# Nanobody mutations against an acyl carrier protein

The target is the acyl carrier protein of *Azohydromonas lata*.

Target sequence: MSSAGMQSCGHNEDGVEAGVEEIFREVLMAPALTLEPQMVTGDHERWDSMANVEILLACEARWGIEFRFAEIDAIRSVGDLVRAIRMARSRR

Starting nanobody, numbered sequentially like the target: QVQLVESGGGSVQAGGSLRLSCAASGYTFSSNVMAWFRQAPGKGDERVAVILISRGITNYADSVKGRFTISQDNAKNTVYLQMNSLKPEDTALYYCASYRPLPDFRFDKNWGQGTQVTVSS

Folding the sequences together gives this model.
Amino acid sequence: MSSAGMQSCGHNEDGVEAGVEEIFREVLMAPALTLEPQMVTGDHERWDSMANVEILLACEARWGIEFRFAEIDAIRSVGDLVRAIRMARSRR
Amino acid sequence: QVQLVESGGGSVQAGGSLRLSCAASGYTFSSNVMAWFRQAPGKGDERVAVILISRGITNYADSVKGRFTISQDNAKNTVYLQMNSLKPEDTALYYCASYRPLPDFRFDKNWGQGTQVTVSS
């Protein structure tokens, strides 16, 4: 339980990094997975092009955002995905 | 190549309903993302609904959430857009799109010709 004045987890306090890790764990069926910013498609055996679709859709649903194709084209790593989520949230 | 054919557009009074269809042909439907877009006169394109065919996962634009429903019939390689509680601002050319996933978050994209929806007040 959290109390008034407590911040959410994560260094940026917006919960994006933690939420992305939860999404990856669910989509990749990897509950012990710890994400690092430099990780890319293929760094996990279940992390393929279809997993990328599921990850993107789950991110859109979680934060109520819609990625533009130009933003998606700039994503290579987990860090890029986190940055894209933050950018899309700021456009709302 | 992928061909997308929309149908079901027309004119309806505000508060009414329409059901659009998008029939896909030319290759495997089951691995694709399918979406409905709309283009109103003088405005840019808006993605109103998206579905991942393999999992049935859906997302909607805030402007249509609760009123529109995307669904699929995989035996017919078809997606539908059920549009309820239509408003004049829903007037647009509605077209479907197919995205085939490629490596590194990229997509091979195809678009249909569109079907007109006109909602009168």

All structures and binding outcomes here are computed predictions, not measurements.

## Trial 1

The starting design, the first reference, receives lysine in place of Ser31 and aspartate in place of Val33. In CDR1, the serine grazes target Met50 and the valine rests against target Val53. The pair is predicted to weaken binding greatly, and no reliable complex emerges. Burying a charge against Val53 may be costly, though the mutations are not separated.

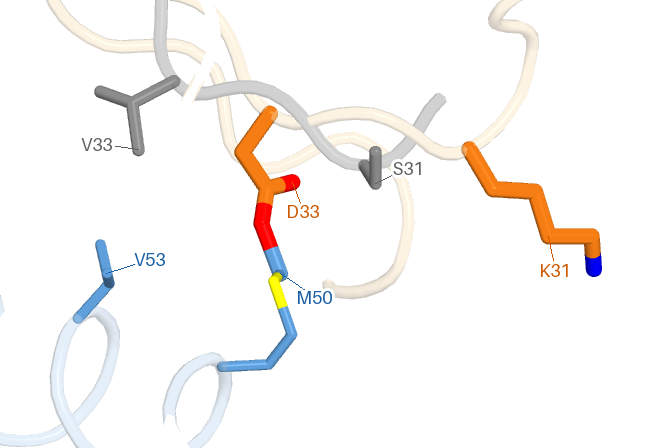
Lysine in place of Ser31 and aspartate in place of Val33 near target Met50 and Val53, with old side chains gray, new ones orange and target residues blue. Only one of the repeated predictions is pictured each time, with dashes for its possible hydrogen bonds; some don't hold up in repeat predictions, and the text doesn't count them.

## Trial 2

CDR3 takes phenylalanine in place of Tyr99, which lies against target Phe69, and glycine in place of Asp104, which skims target Thr41, Asn52, Ile75 and Arg76. The modelled interface improves, and this becomes the reference. Phe99 preserves the aromatic contact, while the Gly104 backbone hydrogen-bonds to target Asn52. Either mutation could be responsible.

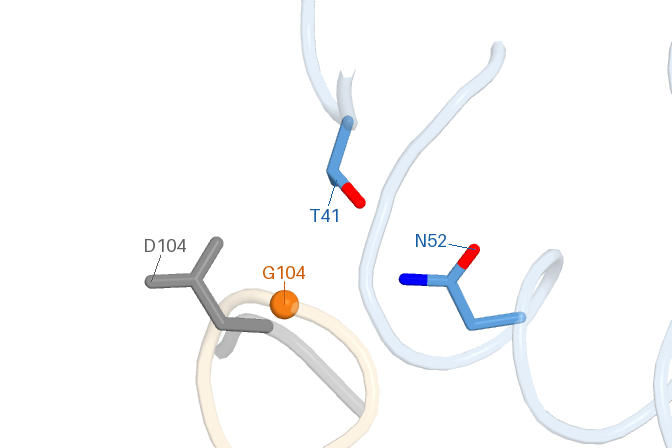
Glycine in place of Asp104, with target Thr41 and Asn52.

## Trial 3

This trial puts histidine in place of Asn59, a CDR2 residue hydrogen-bonded to the backbone of target Leu57, and tyrosine in place of Phe105, which in CDR3 nestles among target Asn52, Leu56 and Ile75. The predicted effect is negative. Tyr105 adds a hydrogen bond to Asn52 and reaches target Ile72, but His59 trades its predecessor's hydrogen bond for packing, a possible cost.

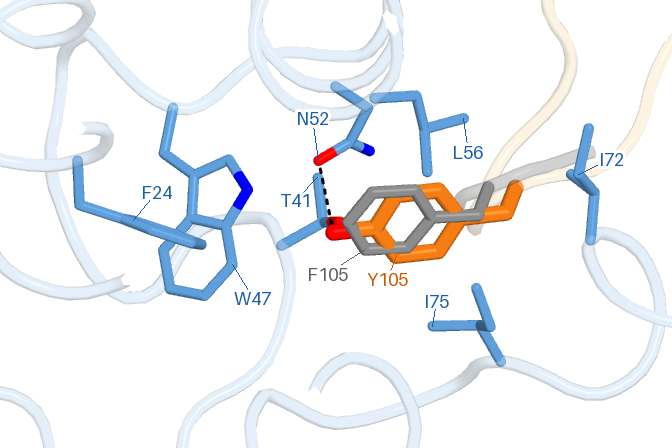
Tyrosine in place of Phe105, among target residues including Asn52, Leu56, Ile72 and Ile75.

## Trial 4

Tyrosine in place of Phe105 now accompanies arginine in place of Asn59, again altering the contacts with target Asn52, Leu56, Ile75 and the Leu57 backbone. Predicted binding is essentially unchanged, and the reference stays. Arg59 forms a salt bridge with target Glu60, which may explain why it fares better than histidine alongside the same tyrosine.

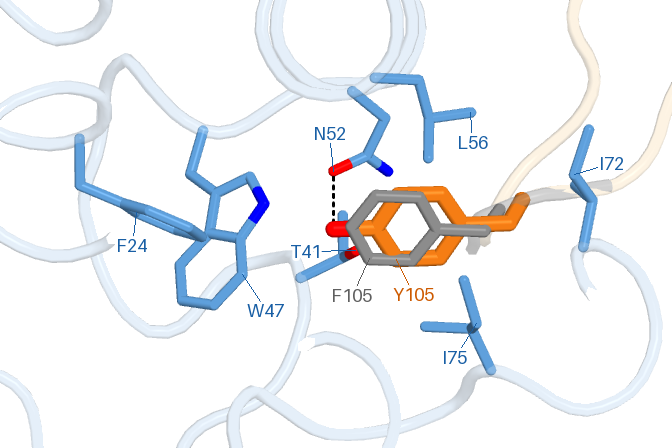
Tyrosine in place of Phe105, with nearby target residues including Trp47, Asn52, Leu56 and Ile75.

## Trial 5

The sole mutation is isoleucine in place of Phe99, a partner of target Phe69. The modelled interaction gets weaker. Ile99 still touches Phe69, but binder Asn59 loses its backbone hydrogen bond. A flat ring probably fits this site better than a branched chain.

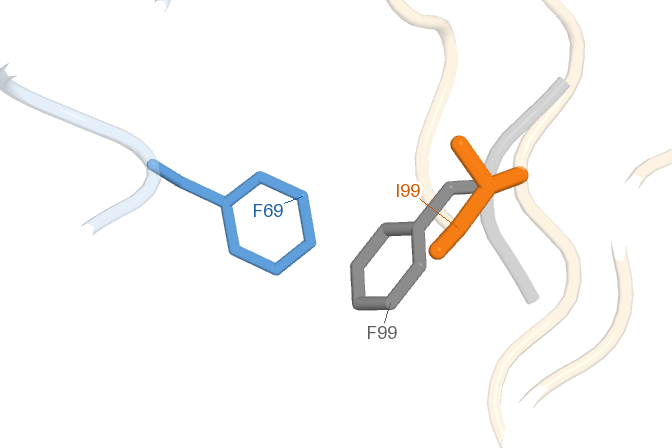
Isoleucine in place of Phe99, beside target Phe69.

## Trial 6

CDR3 receives leucine in place of Phe105, which contacts target Asn52, Leu56 and Ile75, and aspartate in place of Phe107, which covers target Val53, Leu56 and Ile72. The calculation strongly disfavors the pair and yields no dependable pose. Removing both rings and placing a charge on nonpolar surface probably disrupts the interface core.

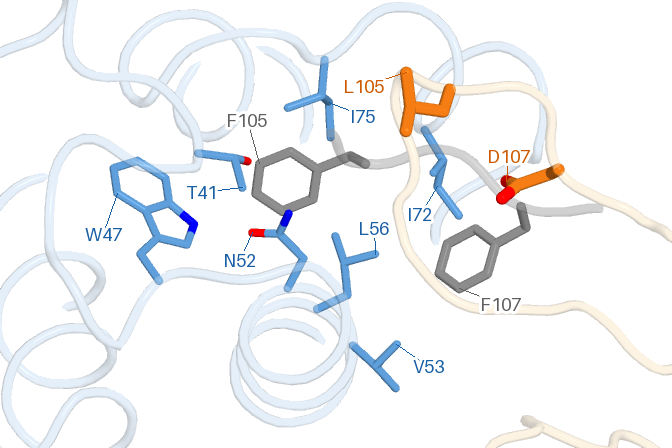
Leucine in place of Phe105 and aspartate in place of Phe107, overlaid on the reference pose near target Val53, Leu56, Ile72 and Ile75.

## Trial 7

Asparagine in place of Arg55, the CDR2 salt-bridge partner of target Glu54, comes with isoleucine in place of Leu102, a CDR3 residue brushing target Ser49. The modelled interface deteriorates. Ile102 remains peripheral, whereas Asn55 hardly reaches Glu54, making the lost charge pair the likelier cause.

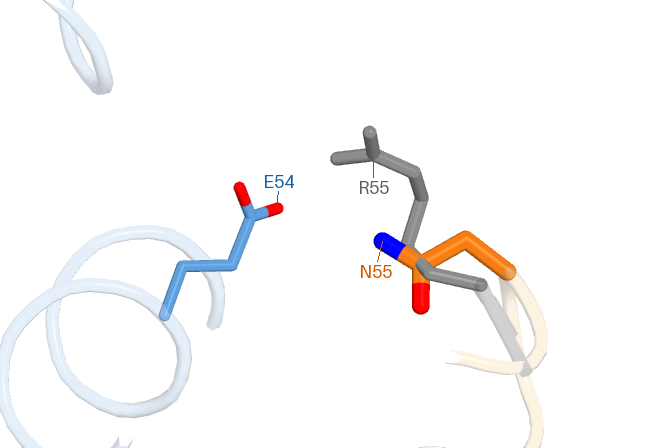
Asparagine in place of Arg55, beside target Glu54.

## Trial 8

Here the binder has aspartate in place of Ser31, at the fringe of target Met50, and glycine in place of Arg106, a CDR3 residue without a stable target contact. Together they are predicted to strengthen binding, and both enter the reference. Asp31 stays marginal, and Gly106 lightly touches target Ile72 and Asp73. Glycine may ease the loop's turn between Phe105 and Phe107, although its contribution is not isolated.

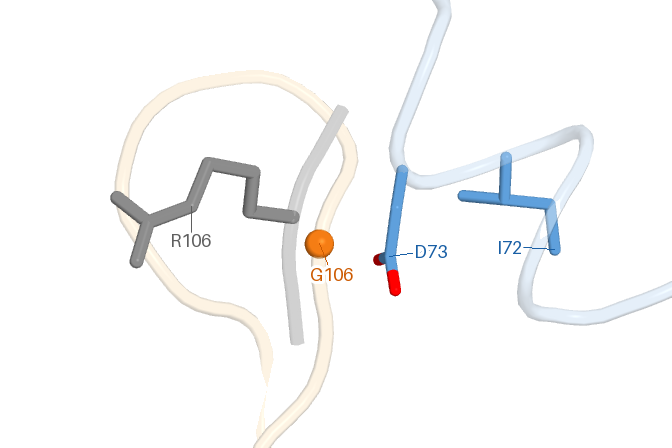
Glycine in place of Arg106, with target Ile72 and Asp73.

## Trial 9

Tyrosine in place of Phe105, at target Asn52, Leu56 and Ile75, is combined with lysine in place of Gly106, which borders target Ile72 and Asp73. The pair is disfavored by the calculation. Tyr105 hydrogen-bonds to Asn52 and Lys106 to the Asp73 backbone, but the lysine also approaches the positive target Arg76. Repulsion or lost loop flexibility may outweigh the new bonds.

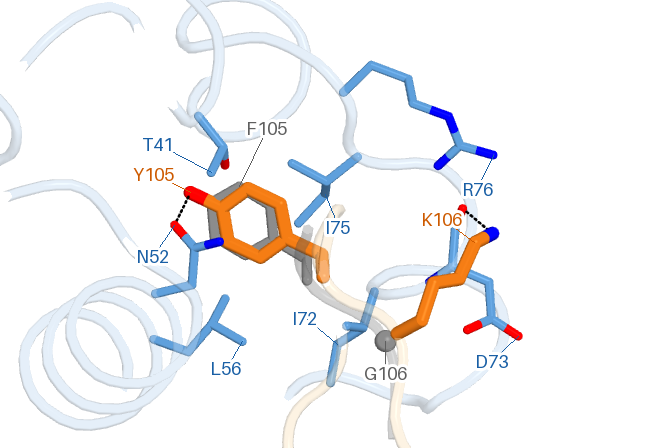
Tyrosine in place of Phe105 and lysine in place of Gly106, near target Asn52, Leu56, Asp73 and Arg76.

## Trial 10

The mutations are leucine in place of Arg55, which pairs with target Glu54, and tyrosine in place of Phe105, set against target Asn52, Leu56 and Ile75. The modelled interaction gets much weaker. Leu55 touches Glu54 but cannot form a salt bridge, and despite Tyr105's hydrogen bond to Asn52, binder Phe107 loses Leu56. As in trial 7, position 55 appears to benefit from a positive charge.

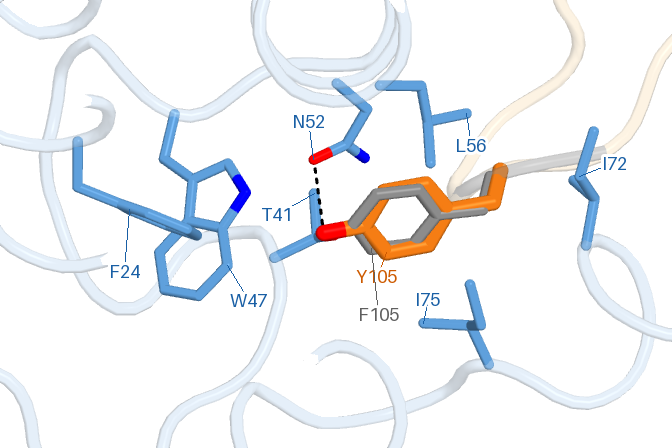
Tyrosine in place of Phe105, surrounded by target residues including Asn52, Leu56 and Ile75.

## Trial 11

Glutamate in place of Asp31, just touching target Met50, joins isoleucine in place of Phe99, next to target Phe69. The predicted effect is strongly negative. Both new residues keep these contacts, while binder Asn59 again loses its hydrogen bond. Isoleucine probably contributes, given trial 5, but the contacts do not explain the larger decline.

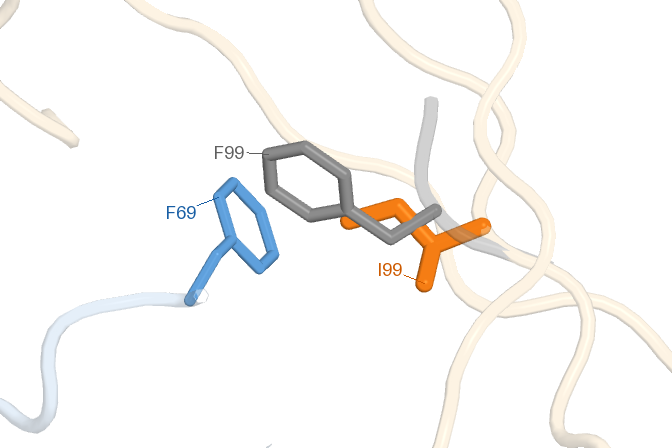
Isoleucine in place of Phe99, against target Phe69.

## Trial 12

This trial places arginine in place of Gly104, whose backbone hydrogen-bonds to target Asn52. The mutation is favored by the calculation and is carried into the reference. Arg104 retains that bond and lies along target Arg76. Arginines can stack despite their like charges, and the added contact may outweigh repulsion. Elsewhere, binder Arg55 gains target Met50, and binder Asn59 exchanges its hydrogen bond to target Leu57 for packing, so that bond seems dispensable.

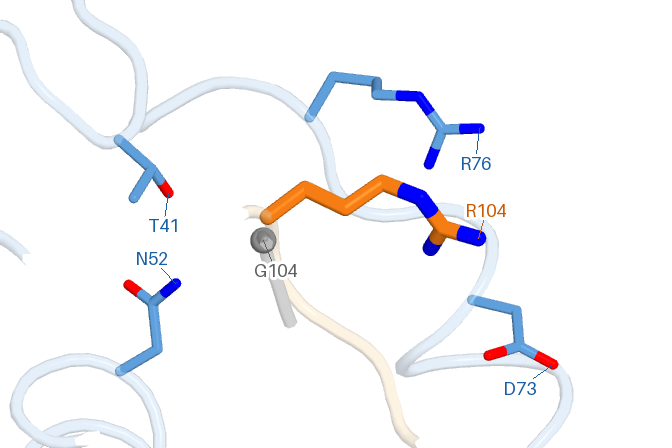
Arginine in place of Gly104, with target Thr41, Asn52, Asp73 and Arg76.

## Trial 13

CDR3 takes leucine in place of Phe105, which meets target Asn52, Leu56 and Ile75, and arginine in place of Lys109, which leans on target Phe69. Binding is predicted to weaken sharply, with no credible pose. Since lysine to arginine is conservative, the missing ring is the stronger suspect.

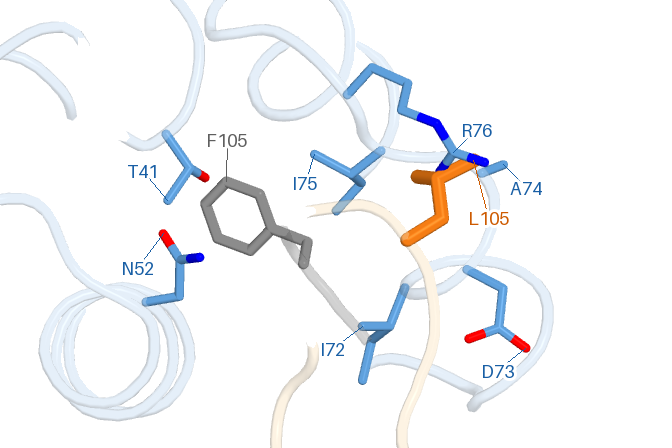
Leucine in place of Phe105, superimposed on the reference pose near target Asn52, Ile72 and Ile75.

## Trial 14

Tyrosine in place of Leu52, a CDR2 residue resting on target Met50 and Val53, is paired with glutamine in place of Phe105, the partner of target Asn52, Leu56 and Ile75. The modelled interface deteriorates severely, leaving the binder's placement uncertain. Tyrosine may crowd the target helix, and polar glutamine may poorly replace a buried ring.

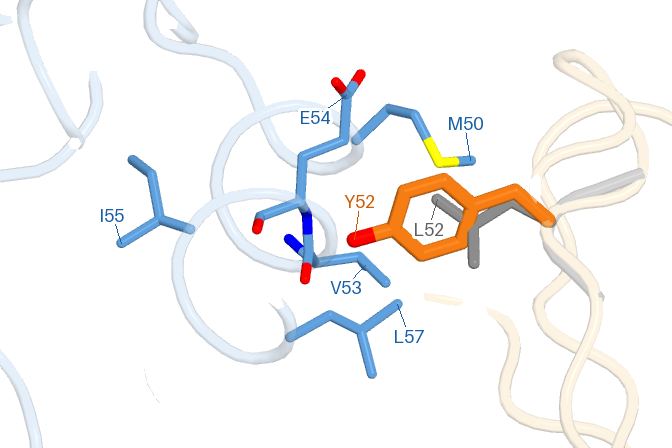
Tyrosine in place of Leu52, overlaid on the reference pose near target Met50, Val53, Glu54 and Leu57.

## Trial 15

The only change is asparagine in place of Gly106, close to target Ile72 and Asp73. The predicted effect is large and negative. Asn106 merely grazes Asp73, binder Phe107 loses target Phe69, and CDR2 contacts rearrange. This suggests that the loop sits best without a side chain here.

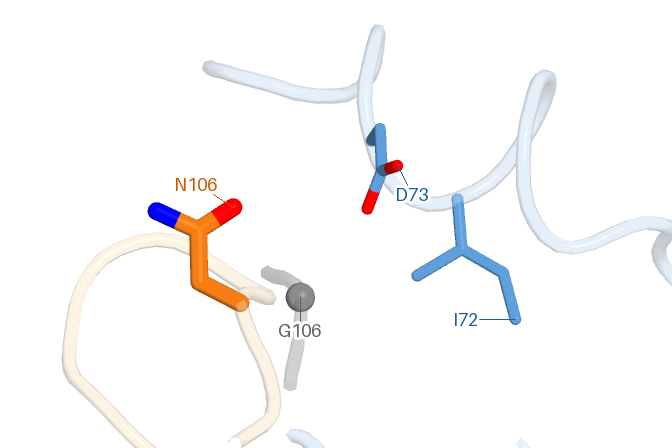
Asparagine in place of Gly106, near target Ile72 and Asp73.

## Trial 16

The binder receives threonine in place of Arg104, which engages target Asn52 and Arg76, and arginine in place of Gly106, beside target Ile72 and Asp73. The modelled interaction becomes far weaker. Thr104 keeps both partners, Arg106 hydrogen-bonds to the Asp73 backbone, and binder Lys109 gains a salt bridge to Asp73. Yet binder Phe107 again loses target Phe69, suggesting that polar gains cannot offset disturbed aromatic packing.

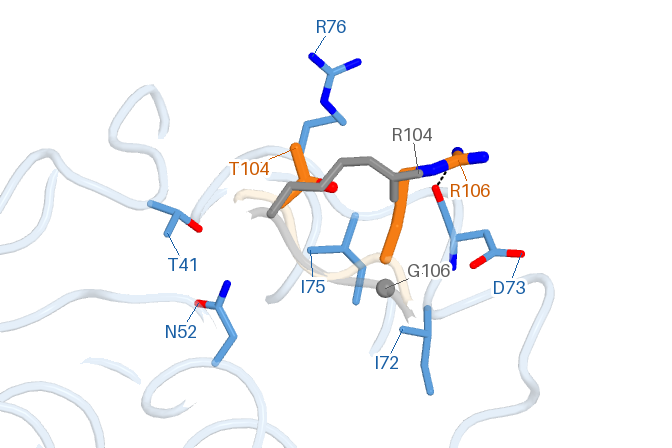
Threonine in place of Arg104 and arginine in place of Gly106, near target Asn52, Asp73 and Arg76.

## Trial 17

Threonine in place of Arg104, at target Asn52 and Arg76, now accompanies leucine in place of Phe105, at target Asn52, Leu56 and Ile75. The calculation heavily disfavors the combination and finds no trustworthy complex. Every variant with Leu105 shares this result, implicating the lost ring, though leucine is never tested alone.

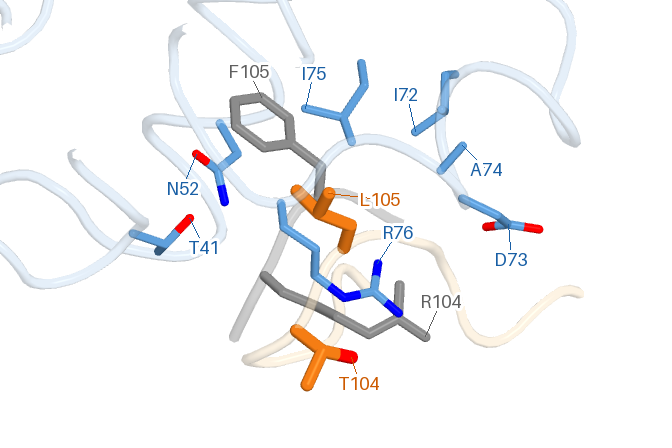
Threonine in place of Arg104 and leucine in place of Phe105, laid onto the reference pose near target Asn52, Ile75 and Arg76.

## Trial 18

CDR3 carries glutamate in place of Leu102, which only skims target Ser49 and Asn52. The mutation is predicted to weaken binding substantially. Glu102 makes the same light contacts, so they offer no explanation; the charge might unsettle the loop.

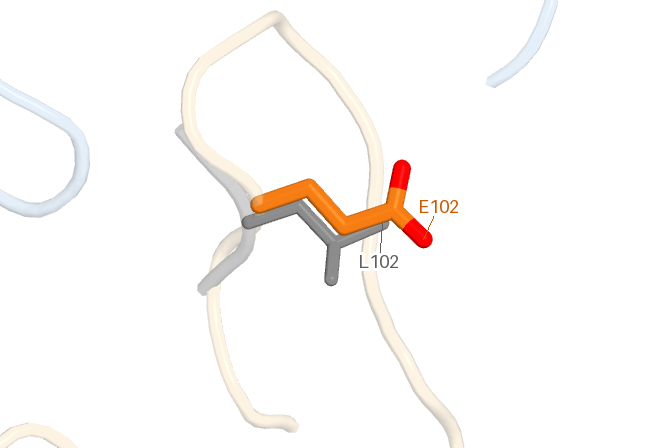
Glutamate in place of Leu102, with no target residue close enough to be drawn.

## What the target wants from a binder

The best design comes from trial 12 and differs from the start at Asp31, Phe99, Arg104 and Gly106. Its interface is confidently modelled, and its predicted binding is much stronger.

Final sequence: QVQLVESGGGSVQAGGSLRLSCAASGYTFSDNVMAWFRQAPGKGDERVAVILISRGITNYADSVKGRFTISQDNAKNTVYLQMNSLKPEDTALYYCASFRPLPRFGFDKNWGQGTQVTVSS

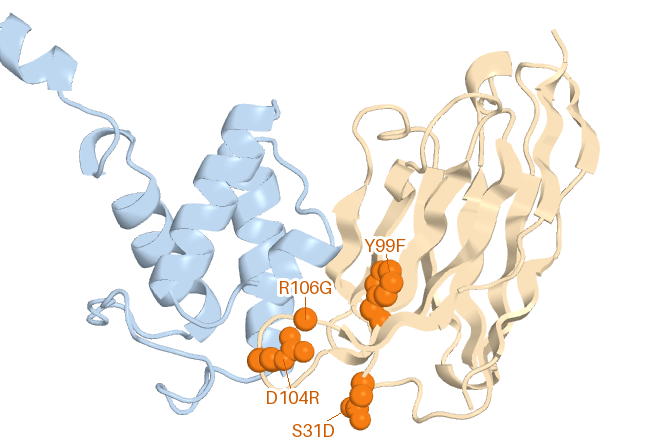
The final complex, with the target pale blue, the binder pale orange and side chains that differ from the start as orange spheres.

The predictions favor an aromatic CDR3 core: Phe105 against target Asn52, Leu56 and Ile75, Phe107 across target Val53, Leu56, Phe69 and Ile72, and Phe99 on target Phe69, which framework Phe37 and Trp111 also contact. Tyrosine at binder position 105 preserves the pose but appears in no improved variant. Around this core, the predictions favor glycine at 106 and arginine at 104, alongside target Arg76.

On the target helix bearing Val53, they support keeping nonpolar binder Val33 and Leu52, with binder Arg55 pairing with target Glu54. Framework Arg47, never varied, pairs with target Glu60.

The calculations argue against isoleucine at binder position 99, glutamate at 102 and the side chains tried at 106. With less certainty, because these mutations come in pairs, they also disfavor nonaromatic residues at 105, aspartate at 33 or 107, and loss of the charge at 55. Extra hydrogen bonds alone do not reliably improve predicted binding to this target.